Nanobody variants against a Flammeovirga HPt domain-containing protein

The starting design was a nanobody set against a largely helical face of an HPt domain-containing protein from Flammeovirga. All structures, gains, losses and ties described here were computed rather than measured.

Target sequence: MSTVQNPKMYDLTQLQALSRGDDSFVTKMIDSFLTNLNEGMEEINEAKSYNDWSTIAKVAHRLKPSFQILGVSSLSDVILHLEKDYLLDDFDEKGYIEIINTFLTSSSILKDQIQQFLHN

Starting nanobody: ELQLVESGGGLVQAGGSLTVSCAASGRTDSILFMGWSRQAPGKERELVAGILGGNITAYADTVKGRFTISRDNAKNTLYLQMNSLKPEDTAMYYCAAITLTYSGKLVKYWGQGTQVTVSG

Predicted starting complex, target first:
């Protein structure tokens, strides 16, 4: 018997160490993170439709600290590219759109994993 | 290094209000999370409120609706406004922070605490 799942993208160790035996606070923080992530994904989807790259960069910047503390290291480079690449002299619009799509797809997987954690 | 200094504790009657503060100094630009823990005599430390990133907040159920966490980034000061205080809120209140080092490590810091005593 084996189950094939996407690798776990997050690590709650740092928040759990602060709450020390009270997982209810970690759950509250994660609920707030999910709300912020859903809002950010909607903002990015809308901004993508208007080629509003600066808004996408602002949303990525807003999400970055929470991804860092939750140990979402698999998206660290993606977030940095979203923040900075639209400012490059040789900006690659097609490549940037691919990065946006990677962020949205990976964030959807992250969201599902965290929702399963919250409901188990 | 980061240093956290709490202030504003004191004696308050049940039903009253009090604001405690935490001044952060040093490498304040690396702060990803700030929060408040409390420890009553003979009890384990409890994380009661936190801010992740710029705007993701959470509260323990025991304080939700009564306590408000906020941060003044210009002054690098974290606040906890405590309303409708109960004797059960009597505790030493500690400021906590999680920072990100240049090497990408997460480091936790604690203040020395400020005493809140609720009589009645």

Numbering runs sequentially along each chain, not by an antibody scheme, and residues are the binder's unless marked as the target's. Phe33, Leu52 and Ile98, one from each CDR loop, covered a nonpolar patch including target Leu18, Met29 and Ile69, while framework Leu47 and Trp110 also met target Leu18. Ile56 and Ala58 lay along the target stretch from Phe25 to Asn36. There the Thr57 backbone hydrogen-bonded to target Ser32, and Asp61 formed a salt bridge with target Lys28. This design was the first reference.

1. Swapping leucine 52 to isoleucine likely favored complex formation by a wide margin. Ile52 kept target Met29, Ser66 and Ile69 and added target Pro65, although Phe33 and Ile98 lost some contact. Branching nearer the backbone may have fitted this surface better. The mutant became the reference.

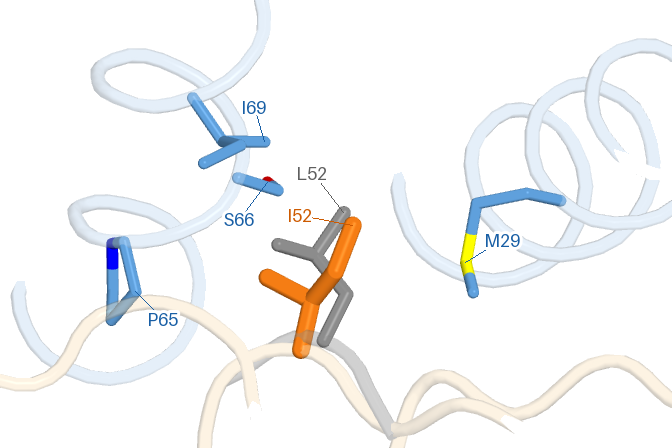
Leucine 52 to isoleucine, with the old side chain gray, the new one orange, and target Met29, Pro65, Ser66 and Ile69 blue. Only one of the repeated predictions is pictured each time, with dashes for its possible hydrogen bonds; the text follows the consensus of the predictions, so the two can differ.

2. Scoring glycine 50 to arginine, isoleucine 51 to leucine and leucine 106 to valine suggested much poorer binding. The mutant could not be placed reliably on the target. Gly50 had grazed target Phe25 and Met29, so a bulky, charged arginine may have been hard to accommodate, but no swap was isolated.

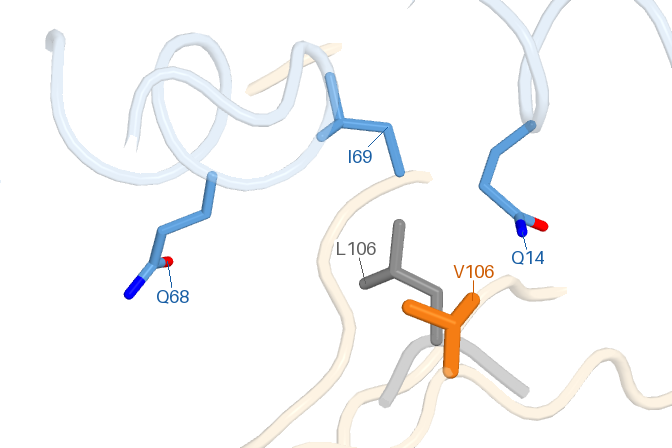
Leucine 106 to valine, laid onto the earlier pose beside target Gln14, Gln68 and Ile69.

3. With isoleucine 51 changed to valine, binding was expected to stay level with the reference. Either side chain only brushed target Met29, so the missing methyl group probably mattered little. The swap was not kept.

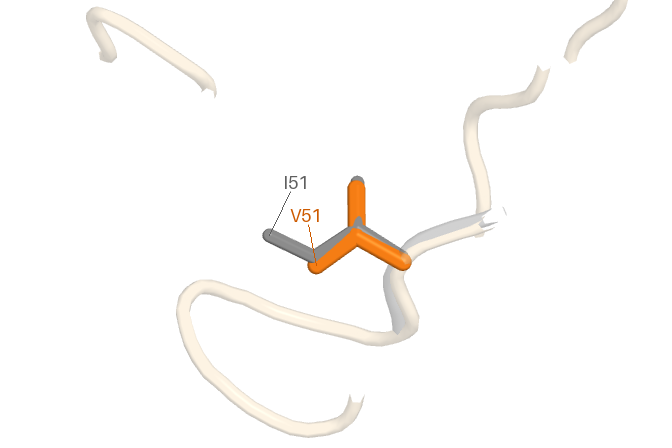
Isoleucine 51 to valine, with no target residue near enough to draw.

4. Swapping glycine 54 to aspartate and isoleucine 56 to valine likely favored complex formation. Position 54 had no lasting target contact before or after, and Val56 rested against target Ser32, Phe33 and Asn36 as isoleucine had. The contacts did not explain the gain. Both swaps entered the reference.

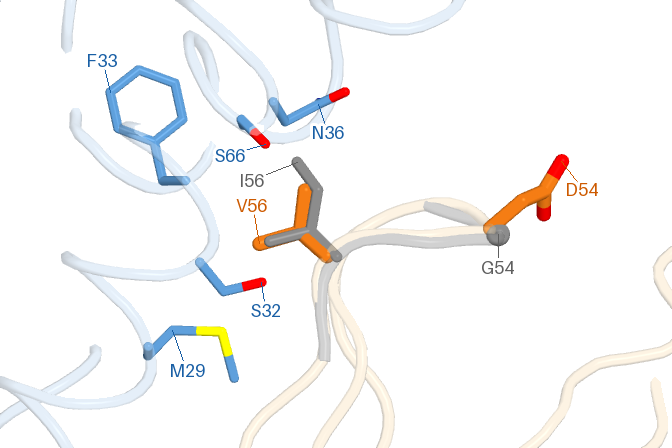
Isoleucine 56 to valine and glycine 54 to aspartate, with target Ser32, Phe33 and Asn36.

5. Changing leucine 32 to threonine, isoleucine 52 to tyrosine and valine 56 to asparagine gave much poorer predicted binding. Thr32 traded packing against target Pro65, Gln68 and Ile69 for a hydrogen bond to that glutamine. Tyr52 kept its partners, but Asn56 left the valine's site, and hydrogen bonds to target Ser32 and Asn36 disappeared. Together the swaps may have unseated CDR2.

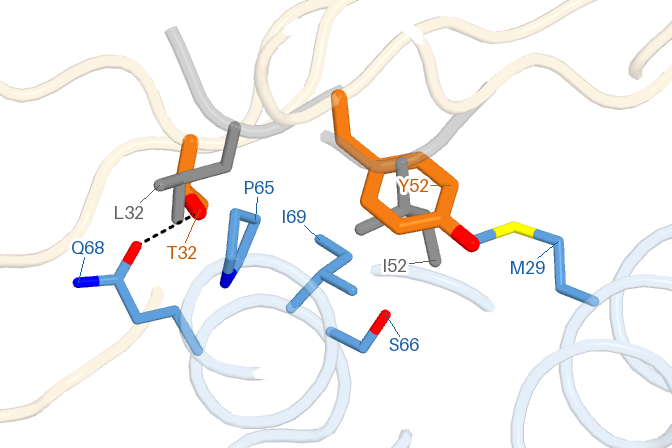
Isoleucine 52 to tyrosine and leucine 32 to threonine, with target Met29, Pro65, Gln68 and Ile69.

6. With phenylalanine 33 changed to valine, binding was expected to fall sharply. The ring had spanned target Leu18, Met29 and Ile69, whereas valine reached only the isoleucine. Leu47, Ile98 and Leu100 also lost contacts, suggesting that the ring helped seat the surrounding interface.

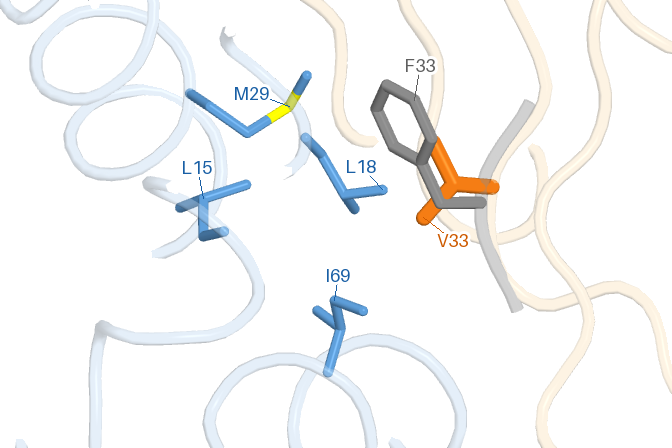
Phenylalanine 33 to valine, with target Leu15, Leu18, Met29 and Ile69.

7. Swapping alanine 58 to asparagine likely disfavored complex formation strongly. Alanine had nestled against target Phe25, Lys28 and Met29. Asparagine instead hydrogen-bonded to target Ser32, and the binder shifted, taking Phe33 and Leu47 off target Leu18. The larger, polar group probably did not fit the methyl's niche.

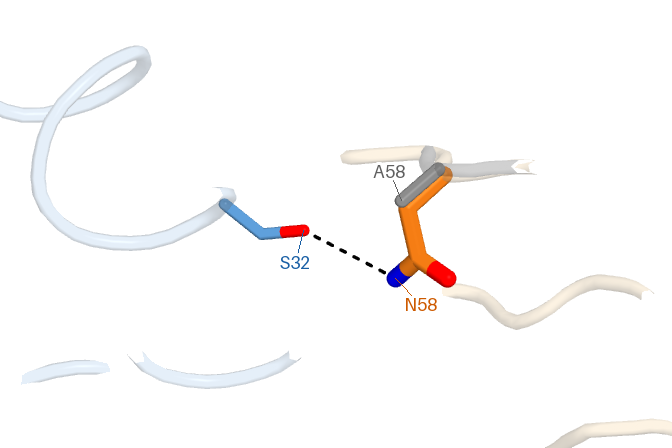
Alanine 58 to asparagine near target Ser32, with the old binder laid onto the new pose.

8. Scoring isoleucine 98 to valine with lysine 108 to methionine suggested unchanged binding. Both positions still met target Leu18, although Val98 lost target Ile69 and Phe33 lost target Met29. These losses appeared tolerable or offset, and the reference stayed.

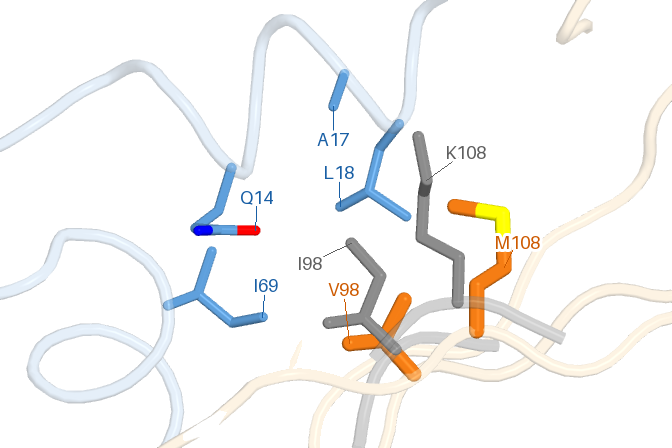
Isoleucine 98 to valine and lysine 108 to methionine, with target Gln14, Ala17, Leu18 and Ile69.

9. After swaps of leucine 32 to phenylalanine, asparagine 55 to histidine and valine 56 to glutamine, binding was expected to drop far below the reference. Phe32 kept the leucine's partners. His55 lost the hydrogen bond to target Asn36, while Gln56 bonded to target Asn36 and Ser66. Ala58 parted from target Phe25 and Leu100 from target Gln68, perhaps because the added bulk disturbed the fit.

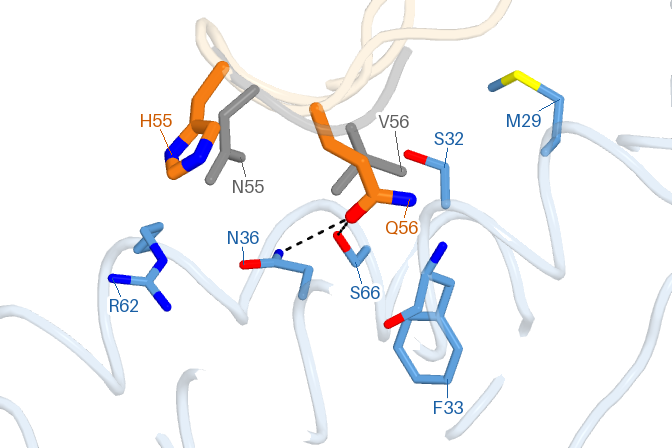
Valine 56 to glutamine and asparagine 55 to histidine, with target Ser32, Asn36, Arg62 and Ser66.

10. Swapping aspartate 29 to serine likely left complex formation unaffected. Neither residue engaged the target consistently, which may be why the charge was dispensable. Asp29 was retained.

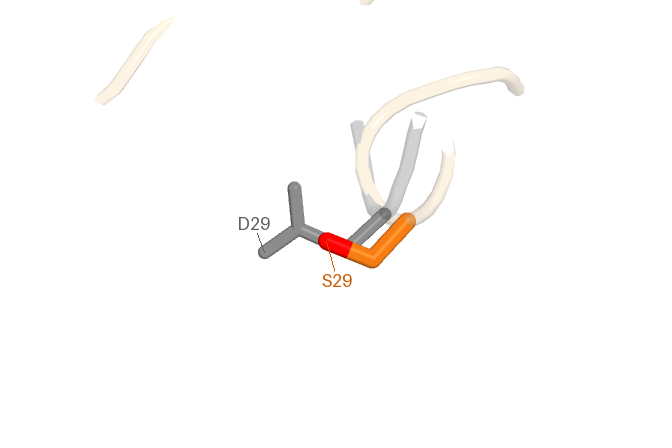
Aspartate 29 to serine, with no target residue within drawing range.

11. Changing valine 56 to threonine and isoleucine 98 to proline gave much poorer predicted binding. Thr56 stayed in its site and hydrogen-bonded to target Asn36, but Pro98 lost target Ile69, and Leu47 and Leu100 also lost contacts. Proline may have distorted CDR3, though its effect could not be separated from threonine's.

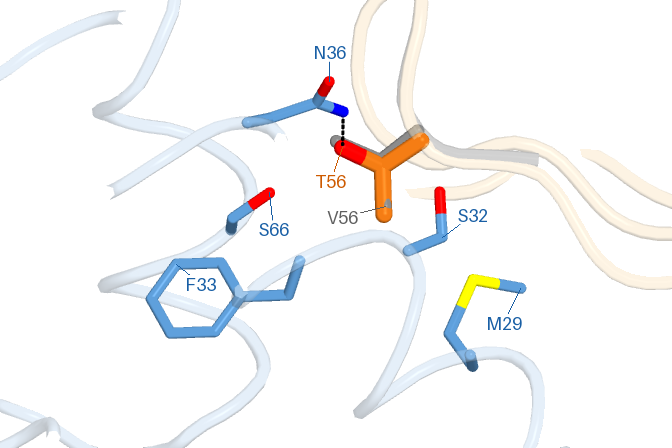
Valine 56 to threonine, with target Met29, Ser32, Phe33 and Asn36.

12. After swaps of isoleucine 52 to valine, glycine 53 to alanine and asparagine 55 to arginine, binding was expected to decrease greatly. Ala53 met target Pro65 more fully, but Val52 no longer reached target Met29 or Ile69. Arg55 lost the hydrogen bond to target Asn36 and brought positive charge beside target Arg62. Lost packing and repulsion were both plausible causes.

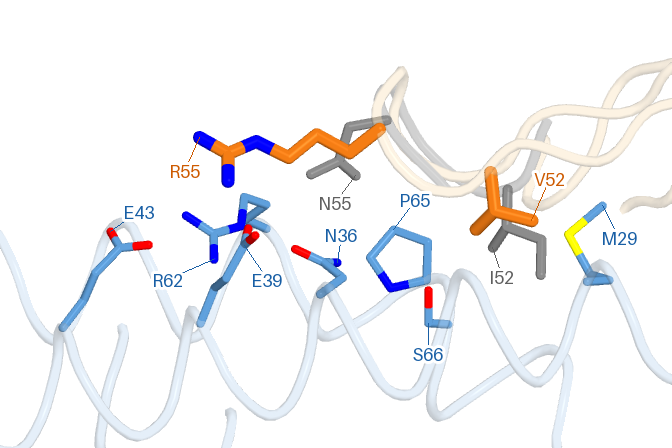
Isoleucine 52 to valine and asparagine 55 to arginine, with target Met29, Asn36, Arg62 and Pro65.

13. Swapping phenylalanine 33 to valine and asparagine 55 to serine likely disfavored complex formation. Ser55 preserved the asparagine's interactions, while Val33 lost target Met29, and Leu32 and Ile98 lost target Ile69. Valine held target Leu18 this time, possibly explaining a milder decline than in mutant 6.

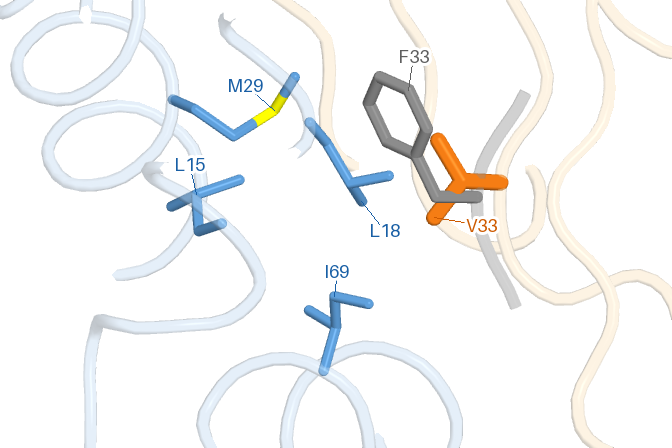
Phenylalanine 33 to valine, among target Leu15, Leu18, Met29 and Ile69.

14. Scoring leucine 32 to isoleucine, phenylalanine 33 to proline and glycine 53 to serine suggested much poorer binding. Ile32 made no lasting contact, Pro33 retained only target Ile69, and Ser53 merely skimmed the surface. The loss of most CDR1 packing was a likely cause.

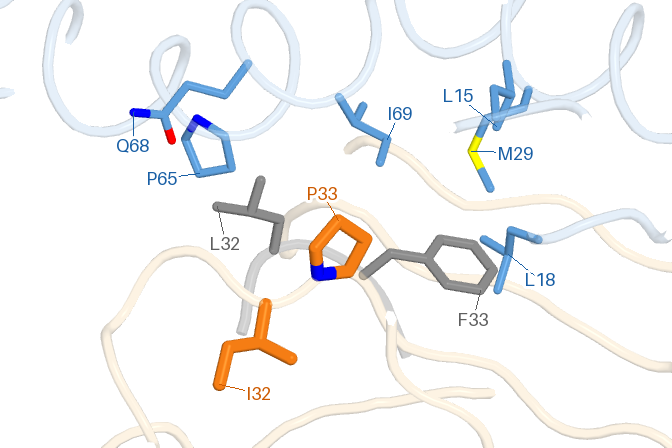
Phenylalanine 33 to proline and leucine 32 to isoleucine, with target Leu18, Met29, Pro65 and Ile69.

15. With aspartate 29 changed to serine and alanine 58 to glycine, binding was expected to decrease. Position 29 remained disengaged, and Gly58 only grazed target Phe25, Lys28 and Met29. Since Ser29 alone had been neutral, removing the alanine's methyl probably accounted for the decline.

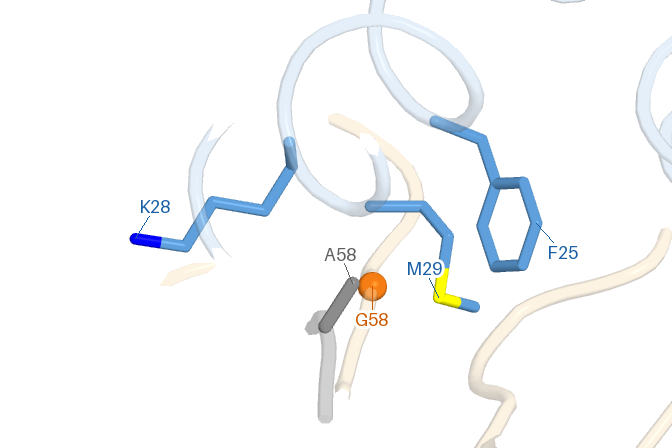
Alanine 58 to glycine, with target Phe25, Lys28 and Met29.

16. Swapping asparagine 55 to aspartate likely left complex formation about the same. A salt bridge with target Arg62 replaced the hydrogen bond to target Asn36, apparently an even trade. Asn55 stayed.

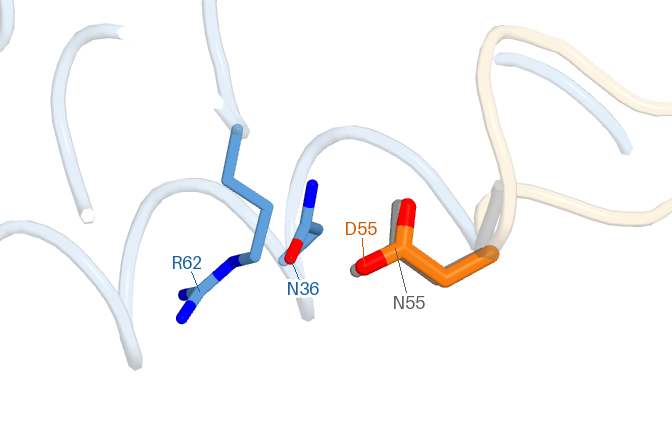
Asparagine 55 to aspartate, with target Asn36 and Arg62.

17. Changing threonine 57 to isoleucine, valine 107 to proline and lysine 108 to threonine gave better predicted binding. Ile57 kept the backbone bond to target Ser32, and position 107 still had no stable contact. Thr108 touched target Leu18 more lightly than lysine had, while Ile98 regained target Gln14. CDR3 may have settled more favorably, but no single swap could be credited. All three entered the reference.

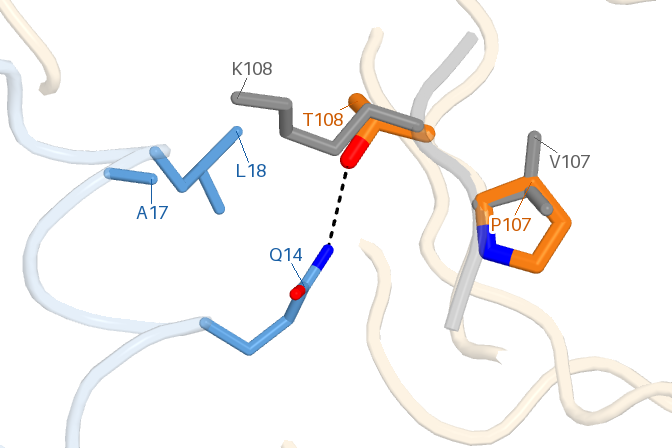
Lysine 108 to threonine and valine 107 to proline, with target Gln14, Ala17 and Leu18.

18. With isoleucine 57 changed to methionine, binding was expected to stay level. Ile98 lost target Gln14, but the bond to target Ser32 persisted, as might be expected of one made by the backbone. The swap was not kept.

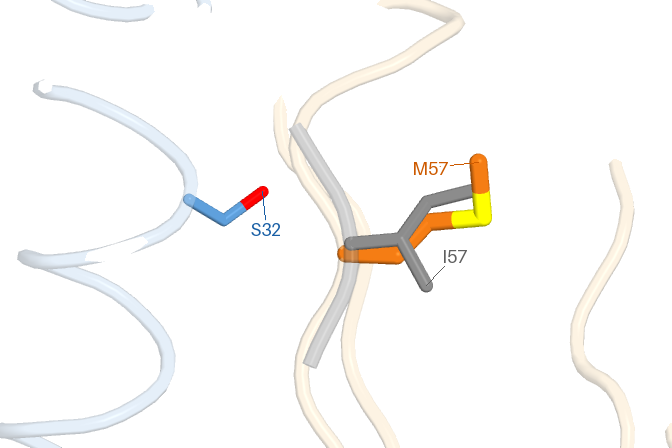
Isoleucine 57 to methionine, with target Ser32.

The best design overall was mutant 17, predicted to bind far better than the start. It carried Ile52, Asp54, Val56, Ile57, Pro107 and Thr108.

Final nanobody: ELQLVESGGGLVQAGGSLTVSCAASGRTDSILFMGWSRQAPGKERELVAGIIGDNVIAYADTVKGRFTISRDNAKNTLYLQMNSLKPEDTAMYYCAAITLTYSGKLPTYWGQGTQVTVSG

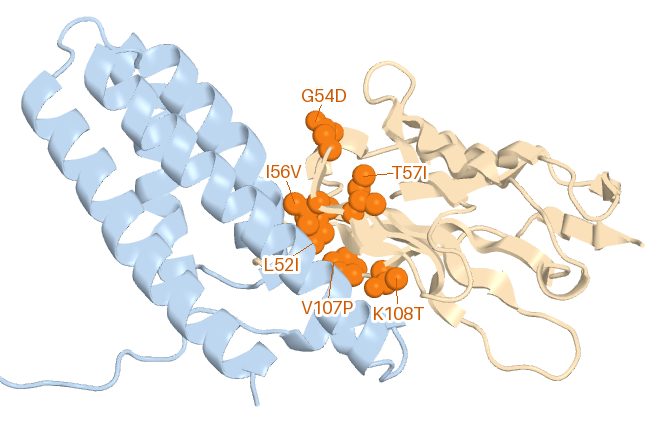
The final complex, with the target pale blue, the binder pale orange and side chains that differ from the start as orange spheres.

The predictions favored closely fitted nonpolar side chains over target Leu18, Phe25, Met29, Pro65 and Ile69. The clearest preferences were phenylalanine over valine at binder position 33, isoleucine over leucine at 52, and alanine at 58, where both glycine and asparagine fared worse. Leu32, Val56 and an aliphatic residue at 98 were supported only by combined swaps. Leu47, Leu100, Leu106, Trp110 and the Asp61 salt bridge completed the interface but were never tested individually.

Among the polar contacts, the favored designs kept the backbone bond from position 57 to target Ser32, and either asparagine or aspartate suited position 55 beside target Asn36 and Arg62. The predictions argued against shrinking position 33 or resizing 58 and, less directly, against polar residues at 56, proline at 98 and positive charge near target Arg62. New hydrogen bonds did not rescue mutants that gave up nonpolar packing.